The surface this nanobody covers is a patch of loops, mixing aromatic, aliphatic and polar side chains, on a leucine-rich repeat-containing N-terminal plant-type domain-containing protein from Pentapetalae. Every structure and change in binding here comes from computation, not experiment.

Target, possibly a single domain of the protein: MPLNWSSPDCCHWEGVACGPNSRVTSLELPVRGLRGSISPSLGNLTYLSHLNLTRNWLSGNLPDVLLSRFTHLGILSSNKLFNERPLSLPLPFSIQVVDLSSNLFTQMIQTSFLKMASALVIFNVSYNFFSGPLHHLSAPVPHS

Starting nanobody: EVQLVESGGGLVQAGGSLRLSCVASGINANLDHVAWYRQPPGNERDWVATIAEDILVYADSVKGRFTVSRDNAKNTLYLQMNSLEPEDTATYYCWDRDRQIWGQGTLVTVSS

In silico complex, binder last:
Amino acid sequence: MPLNWSSPDCCHWEGVACGPNSRVTSLELPVRGLRGSISPSLGNLTYLSHLNLTRNWLSGNLPDVLLSRFTHLGILSSNKLFNERPLSLPLPFSIQVVDLSSNLFTQMIQTSFLKMASALVIFNVSYNFFSGPLHHLSAPVPHS
Amino acid sequence: EVQLVESGGGLVQAGGSLRLSCVASGINANLDHVAWYRQPPGNERDWVATIAEDILVYADSVKGRFTVSRDNAKNTLYLQMNSLEPEDTATYYCWDRDRQIWGQGTLVTVSS
């Protein structure tokens, strides 16, 4: 995943879209057989607005800095991602779609995570291992 | 229909050990993405350990003391708990992510 994102040549790669100033705005790489961890350097894509990495073999910790780049769409479903810390950093105000489903997330989602996300249409965190009292988030809840 | 049944809970002294089992029964009762949770008395349920394919992940509070494992031939999830502390007192549940089902729980009481 660590690539030179400042090069205009990457705008011609399959699944990569750029804006008028040759900056990456969209990464659409579903079902590409991607392995390894997500590099925090993806957070350096300050114009990134749409990220779709669904159905790969990505593993490891989800970098906090990447979540700050979920300005419109963030789809990371069906990977092997986890989180070492609670999801607490607020998602950007403009975010419409977040899908973290079918991963290995274990740490709780705090209410601050969604505090600013007033434009959110889809929030899917099902099929994970979230901890904490998150009844309204697809975290598991025991029935007695 | 797949059902999960936990067993192996009981009363144990601090520093002791206990092994919990979670047996899945039913047609195609394989356990691929499974975890142990626990609910201390009067508290929220909390994550303990996950075994998913070949990946093992543990909560910080149990690392080095608890070991999760699985016997696919018996469709059974295990939790080996060593060096138990009074703070480990809880009802322990197994969870199957793919089927979204819980077991009924098994109570573990650790006395000082």
């Amino acid at each position: 995943m660590p690539l030179n994102w400042s090069s205009p040549d990457c705008c011609h790669w399959e699944g990569v879209a750029c804006g008028p100033n040759s900056r990456v705005t969209s990464l659409e790489l579903p079902v590409r057989g991607l392995r390894g961890s997500i590099s925090p350097s993806l957070g350096n894509l300050t114009y990134l607005s749409h990220l779709n990495l669904t159905r790969n073999w990505l593993s490891g910790n989800l970098p906090d800095v990447l979540l700050s780049r979920f300005t419109h769409l963030g789809i990371l479903s069906s990977n092997k991602l986890f989180n070492e810390r609670p999801l607490s950093l607020p998602l950007p105000f403009s975010i419409q779609v977040v899908d973290l489903s079918s991963n290995l997330f274990t740490q709780m989602i705090q209410t601050s995570f969604l505090k600013m996300a007033s434009a959110l249409v889809i929030f899917n965190v099902s099929y994970n291992f979230f901890s904490g009292p998150l009844h309204h988030l697809s975290a598991p809840v025991p029935h007695s | 229909e797949v059902q999960l049944v936990e067993s192996g809970g009981g009363l144990v002294q601090a520093g002791g050990s206990l092994r919990l089992s979670c047996v899945a029964s039913g047609i195609n009762a394989n356990l691929d993405h499974v975890a142990w949770y626990r609910q201390p008395p009067g508290n929220e349920r909390d994550w303990v350990a996950t075994i998913a394919e070949d990946i093992l992940v543990y909560a910080d509070s149990v690392k080095g003391r608890f070991t999760v494992s699985r016997d696919n031939a018996k469709n059974t999830l295990y939790l080996q708990m060593n060096s138990l502390e009074p703070e480990d007192t809880a009802t322990y549940y197994c969870w199957d992510r793919d089927r979204q089902i819980w077991g009924q729980g098994t109570l573990v009481t650790v006395s000082s």

Numbering runs sequentially along each chain. Each step mutates the parent sequence, meaning the best design so far.

## Step 1: Positions 33 and 98

Q: The binder's His33 (CDR1) grazes target Phe129, and its Asp98 (CDR3) grazes target Tyr127. Would H33F with D98E be expected to raise or lower binding?

A: Raise it, most likely, so both are carried forward. Phe33 lightly touches target Lys80, Leu104 and Phe129, while Glu98 still grazes Tyr127. Binder Arg45 and Trp47 gain backbone hydrogen bonds to target Gly132 and Ser131, respectively, though Trp47 stops packing against Ser131. Phenylalanine may suit its largely nonpolar neighbours, but neither mutation can be credited alone.

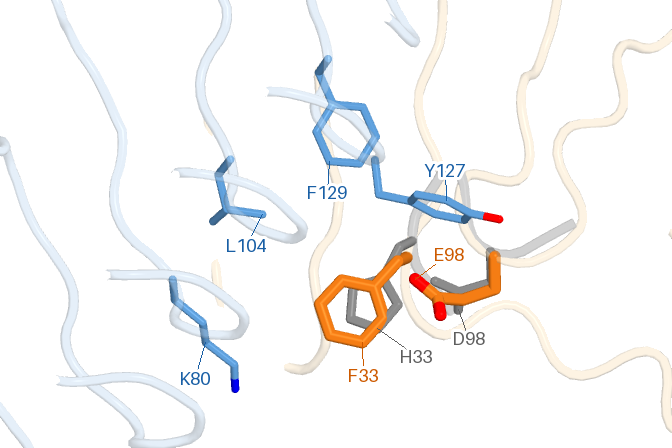
H33F and D98E near target Lys80, Leu104, Tyr127 and Phe129, with old side chains gray, new ones orange and target residues blue. These views use one predicted model apiece and draw its polar contacts as dashes; the text follows the consensus of the predictions, so the two can differ.

## Step 2: Positions 34 and 97

Q: Binder Val34 (CDR1) brushes target Phe129. Binder Arg97 (CDR3) lies against target Ser102, Tyr127 and Phe129 and hydrogen-bonds to the Asn103 backbone. Is the variant with V34S and R97L predicted to bind more tightly than the parent sequence?

A: No, far less tightly, and both are dropped. No reliable complex emerges. Leucine cannot supply arginine's hydrogen bond, though Ser34 could also be responsible.

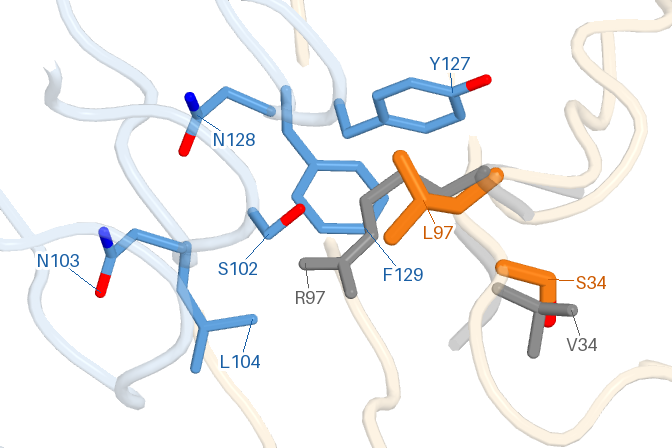
V34S and R97L, with target Ser102, Asn103, Tyr127 and Phe129.

## Step 3: Position 35

Q: Binder Ala35 (CDR1) sits against target Phe129. How does predicted binding shift, if at all, with A35S?

A: It shifts sharply downward, so alanine stays. The binder repositions, and Ser35 only skims Phe129. Binder Tyr37 loses its packing against Phe129 and its hydrogen bonds to the target's Phe129 and Phe130 backbone. New contacts from binder Phe33, Tyr37 and Trp47, to target Leu104, Pro140 and Phe129 respectively, do not compensate. A hydroxyl probably fits poorly against the nonpolar ring.

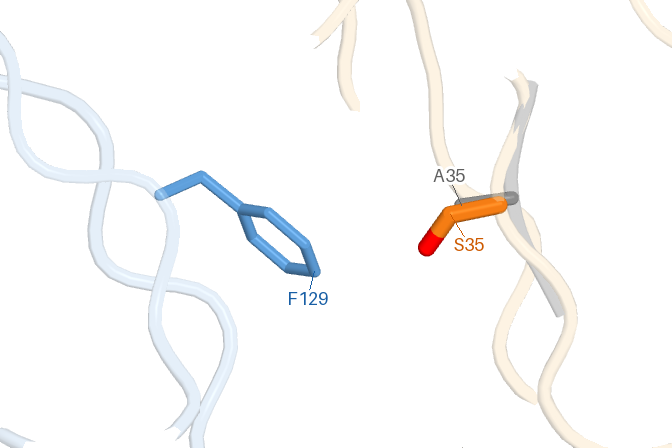
A35S beside target Phe129, with the old binder laid onto the new pose.

## Step 4: Positions 53 and 97

Q: Binder Glu53 (CDR2) rests against target Lys80 in a salt bridge, and binder Arg97 holds target Ser102, Asn103, Tyr127 and Phe129. Should we expect E53D with R97Q to raise or lower binding?

A: Lower it greatly, most likely, and neither is kept. The model finds no convincing placement. Both side chains shorten and glutamine lacks arginine's charge, so either could fail to engage its partners.

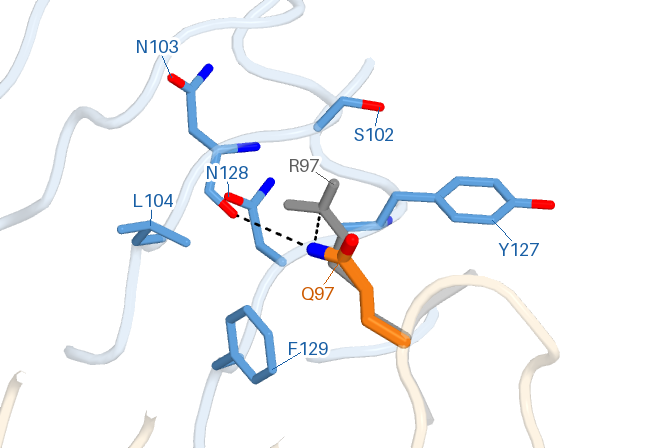
R97Q, with target Ser102, Asn103, Tyr127 and Phe129.

## Step 5: Position 52

Q: Binder Ala52 (CDR2) nestles against target Leu104. Does the modelled A52T variant bind more tightly than the parent sequence?

A: No, it is predicted to bind much less tightly and is discarded. Thr52 only grazes Leu104 and Phe129. The salt bridge to target Lys80 passes from binder Glu53 to Asp54, and binder Ile55 settles against Leu104. The extra bulk seems to disturb the loop's seating.

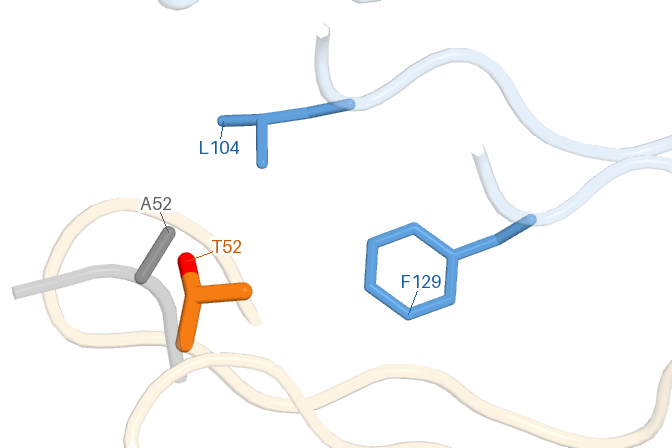
A52T near target Leu104 and Phe129.

## Step 6: Position 52

Q: With binder Ala52 still against target Leu104, which way does computed binding move, if at all, with A52R?

A: It moves steeply downward, and the parent sequence stands. No dependable binding geometry appears. A long, charged side chain probably finds no room beside the leucine.

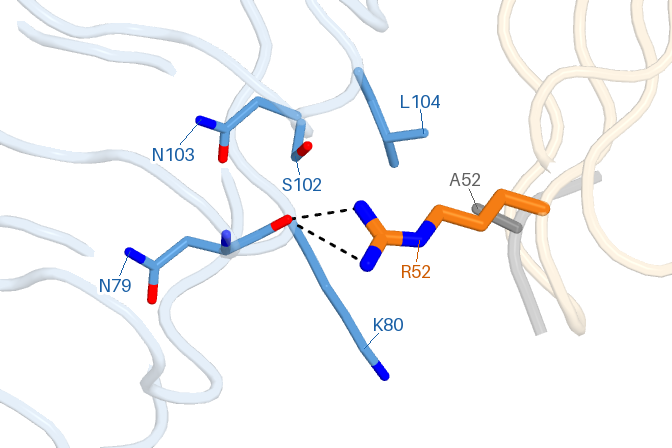
A52R, with target Lys80, Asn103 and Leu104.

## Step 7: Position 52

Q: A52F replaces the methyl group touching target Leu104 with an aromatic side chain. Would that be expected to raise or lower binding?

A: Lower it by a wide margin, most likely, so Ala52 remains. The complex again cannot be modelled reliably. Polar, charged and nonpolar replacements all fare badly, which points to size as the constraint.

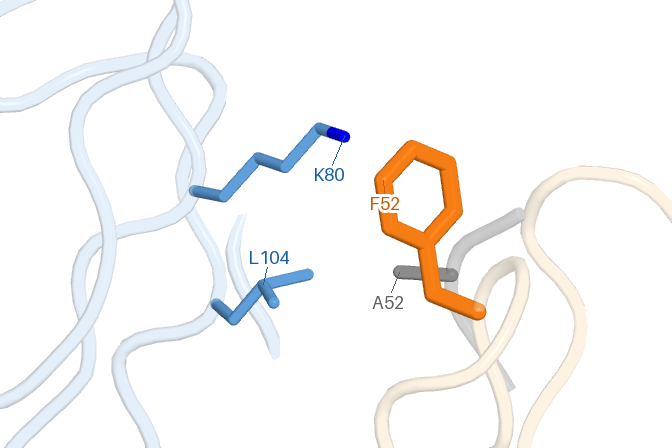
A52F, with target Lys80 and Leu104.

## Step 8: Position 57

Q: Binder Val57 (CDR2) has no consistent contact with the target. Is the V57R variant predicted to bind more tightly than the parent sequence?

A: Yes, more tightly, and it becomes the parent sequence. Arg57 reaches target Phe82. Its length extends the interface, and its positive charge may interact favorably with the aromatic ring.

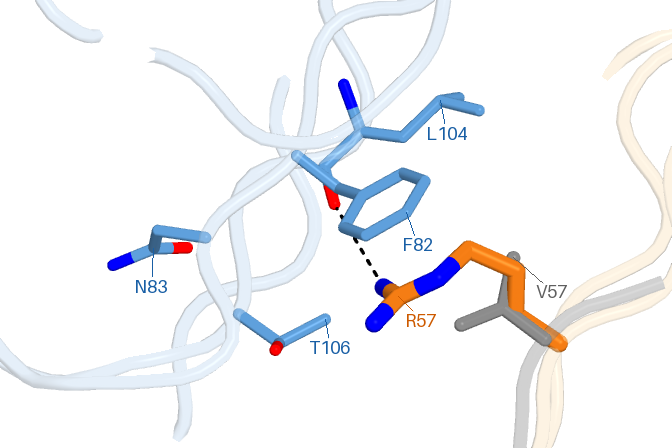
V57R near target Phe82, Leu104 and Thr106.

## Step 9: Position 97

Q: Binder Arg97 contacts target Ser102, Tyr127, Phe129 and the Asn103 backbone. How does predicted binding shift, if at all, with R97S?

A: It shifts far downward, so arginine stays. There is no credible model of the complex. This single mutation shows that losing Arg97 is enough for that result, and may explain steps 2 and 4. Leucine, glutamine and serine presumably all lack its combination of reach, charge and hydrogen bonding.

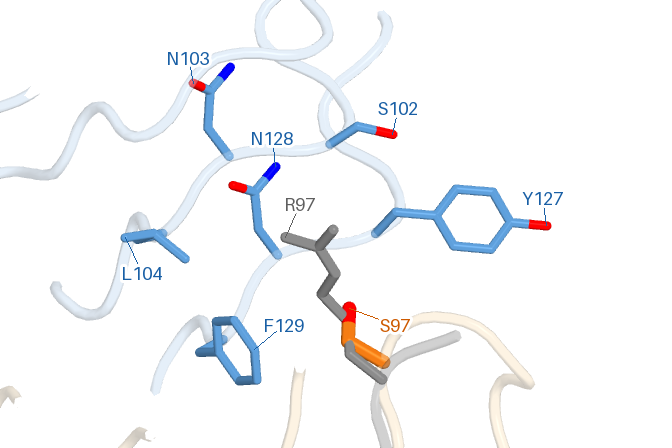
R97S, with target Ser102, Asn103, Tyr127 and Phe129.

## Step 10: Position 50

Q: Binder Thr50 (CDR2) leans on target Phe129. Would T50A be expected to raise or lower binding?

A: Lower it, most likely, and threonine is retained. Ala50 still meets Phe129, so the contacts offer no clear explanation. Threonine may simply fill the space better.

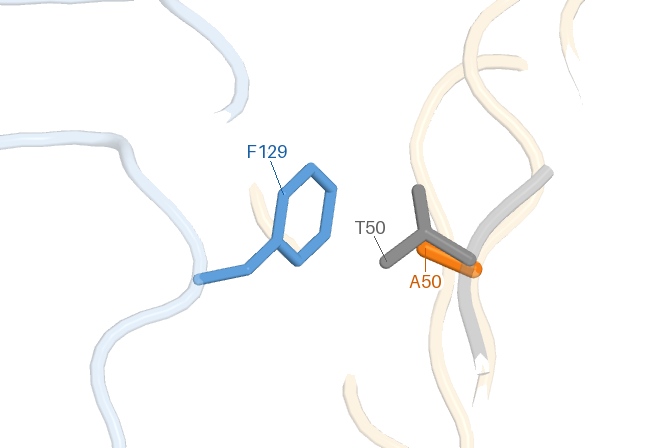
T50A beside target Phe129.

## Step 11: Position 57

Q: Binder Arg57 lies against target Phe82. Is the R57Y variant expected to bind more tightly than the parent sequence?

A: No, less tightly, so Arg57 stays. Tyr57 touches both Phe82 and target Leu104, yet the wider contact does not help. Arginine's charge or flexibility, which valine and tyrosine lack, may be what counts.

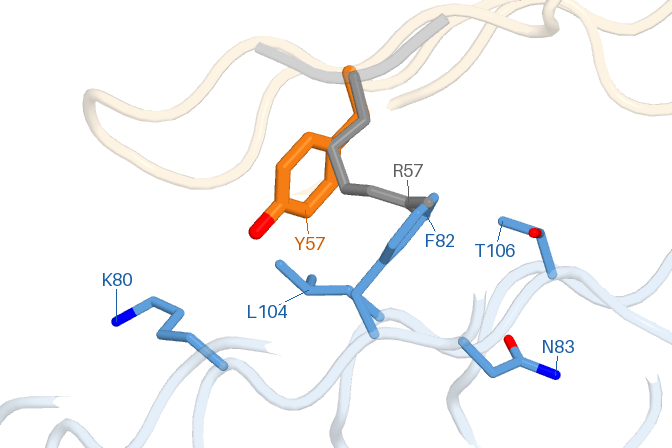
R57Y near target Phe82 and Leu104.

## Step 12: Position 98

Q: Binder Glu98 just brushes target Tyr127. Does computed binding shift with E98N?

A: It doesn't shift appreciably, and the parent sequence stands. Asn98 brushes Tyr127 too, and binder Phe33 closes in on target Leu104. Negative charge seems unnecessary here, which hints, without proof, that H33F matters more in step 1.

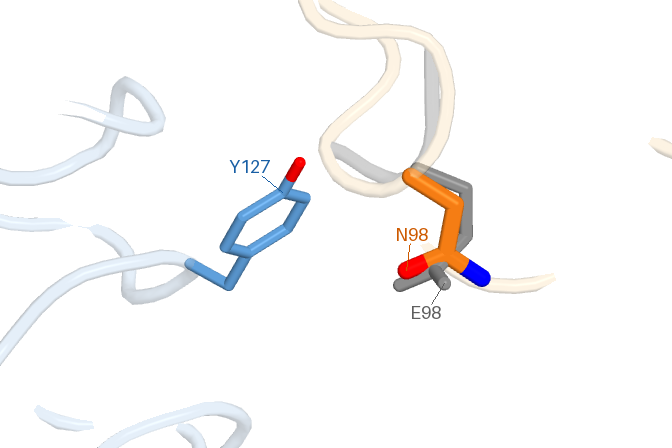
E98N near target Tyr127.

## Step 13: Positions 55 and 95

Q: Binder Ile55 (CDR2) rests on target Lys80 and Leu104, and binder Trp95 (CDR3) on target Phe129 and His136. Would I55S with W95N be expected to raise or lower binding?

A: Neither; it would likely stay about the same, and the pair is not adopted. Ser55 has no lasting target contact, Asn95 only skims Phe129, and binder Phe33 packs against Leu104. Neither large side chain appears essential, though opposing effects could cancel.

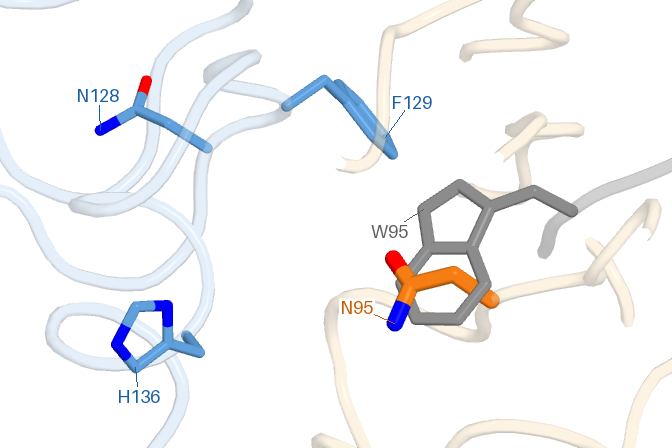
W95N near target Asn128, Phe129 and His136.

## Step 14: Position 55

Q: Binder Ile55 touches target Lys80 and Leu104. Is the I55V variant predicted to bind more tightly than the parent sequence?

A: No, about as tightly, so isoleucine remains. Val55 keeps Lys80 but loses Leu104, suggesting that this contact with the leucine adds little.

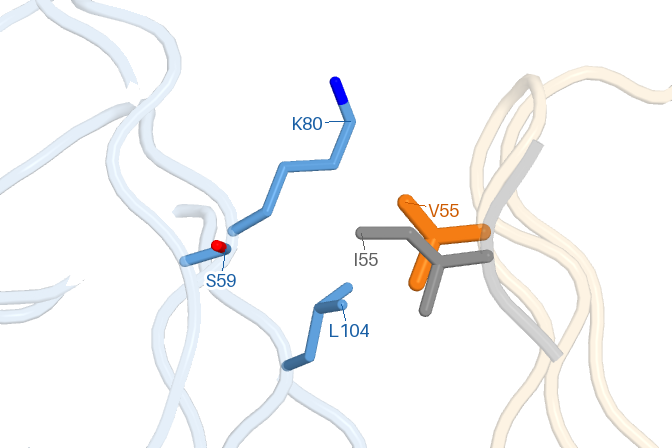
I55V near target Lys80 and Leu104.

## Step 15: Position 55

Q: I55Q puts a polar amide where isoleucine meets target Lys80 and Leu104. How does predicted binding shift, if at all?

A: It hardly shifts, and the parent sequence is unchanged. Gln55 only brushes those residues. The position looks tolerant of both size and polarity.

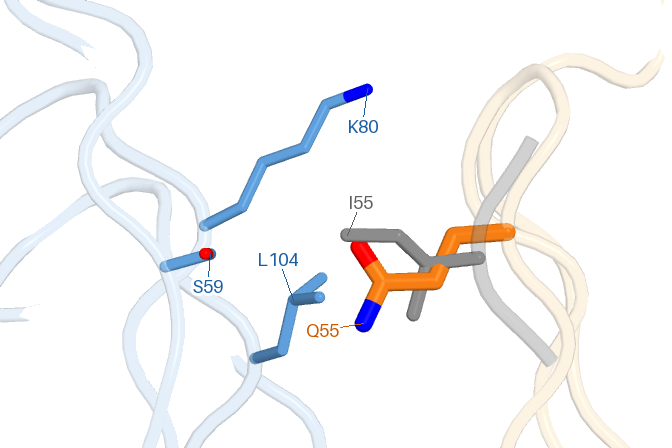
I55Q near target Lys80 and Leu104.

## Step 16: Position 95

Q: Binder Trp95 presses against target Phe129 and His136. Would W95F be expected to raise or lower binding?

A: Raise it, most likely, and the mutation is kept. Phe95 holds Phe129 but gives up His136, while binder Glu44 stops packing against target Gly132. Lost contacts do not explain a gain. Perhaps phenylalanine avoids tryptophan's bulk while keeping ring packing that asparagine cannot offer.

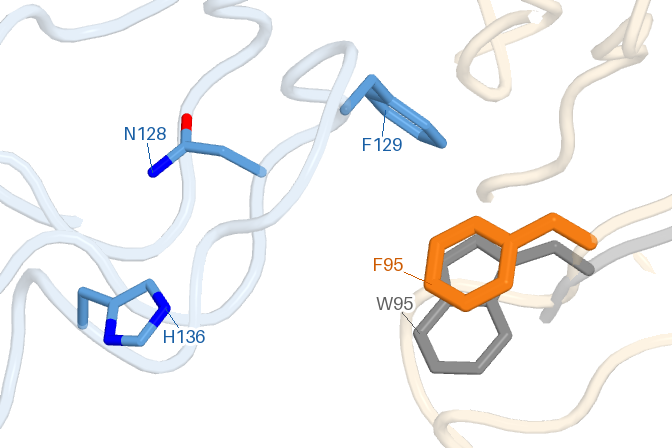
W95F near target Phe129 and His136.

## The resulting design

The best design carries H33F, V57R, W95F and D98E, and is predicted to bind far better than the starting nanobody.

Final sequence: EVQLVESGGGLVQAGGSLRLSCVASGINANLDFVAWYRQPPGNERDWVATIAEDILRYADSVKGRFTVSRDNAKNTLYLQMNSLEPEDTATYYCFDRERQIWGQGTLVTVSS

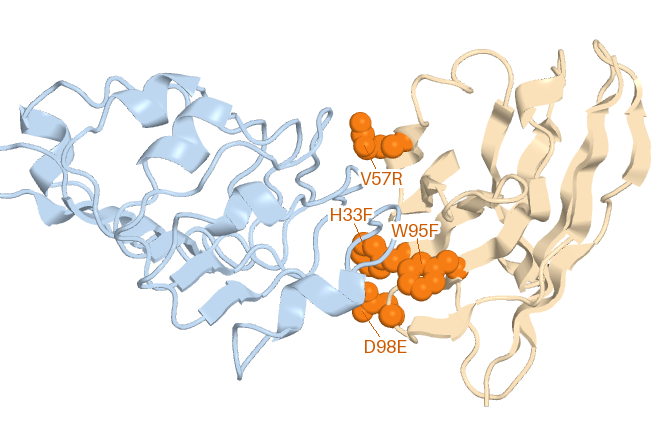
The whole final complex, with the target pale blue, the binder pale orange and side chains that differ from the start as orange spheres.

## What this target wants

The predictions favor a close fit around target Phe129, with a small nonpolar Ala35, threonine at 50 and phenylalanine at 95 on the binder. They also favor Arg97, which spans target Ser102, Tyr127, Asn128 and Phe129 and hydrogen-bonds to the Asn103 and Tyr127 backbone. Binder Tyr37, Arg45 and Trp47 hydrogen-bond along target Phe129 to Gly132, although these framework positions go untested.

Nearby, the models favor tiny Ala52 against target Leu104 and arginine at 57 against target Phe82. Binder Phe33 packs against target Lys80 and Leu104, and binder Glu53 forms a salt bridge with Lys80, but neither is tested alone. Binder positions 55 and 98 appear forgiving.

The predictions argue most strongly against replacing Arg97, enlarging Ala52 or putting serine at 35, and less strongly against alanine at 50 or tyrosine at 57.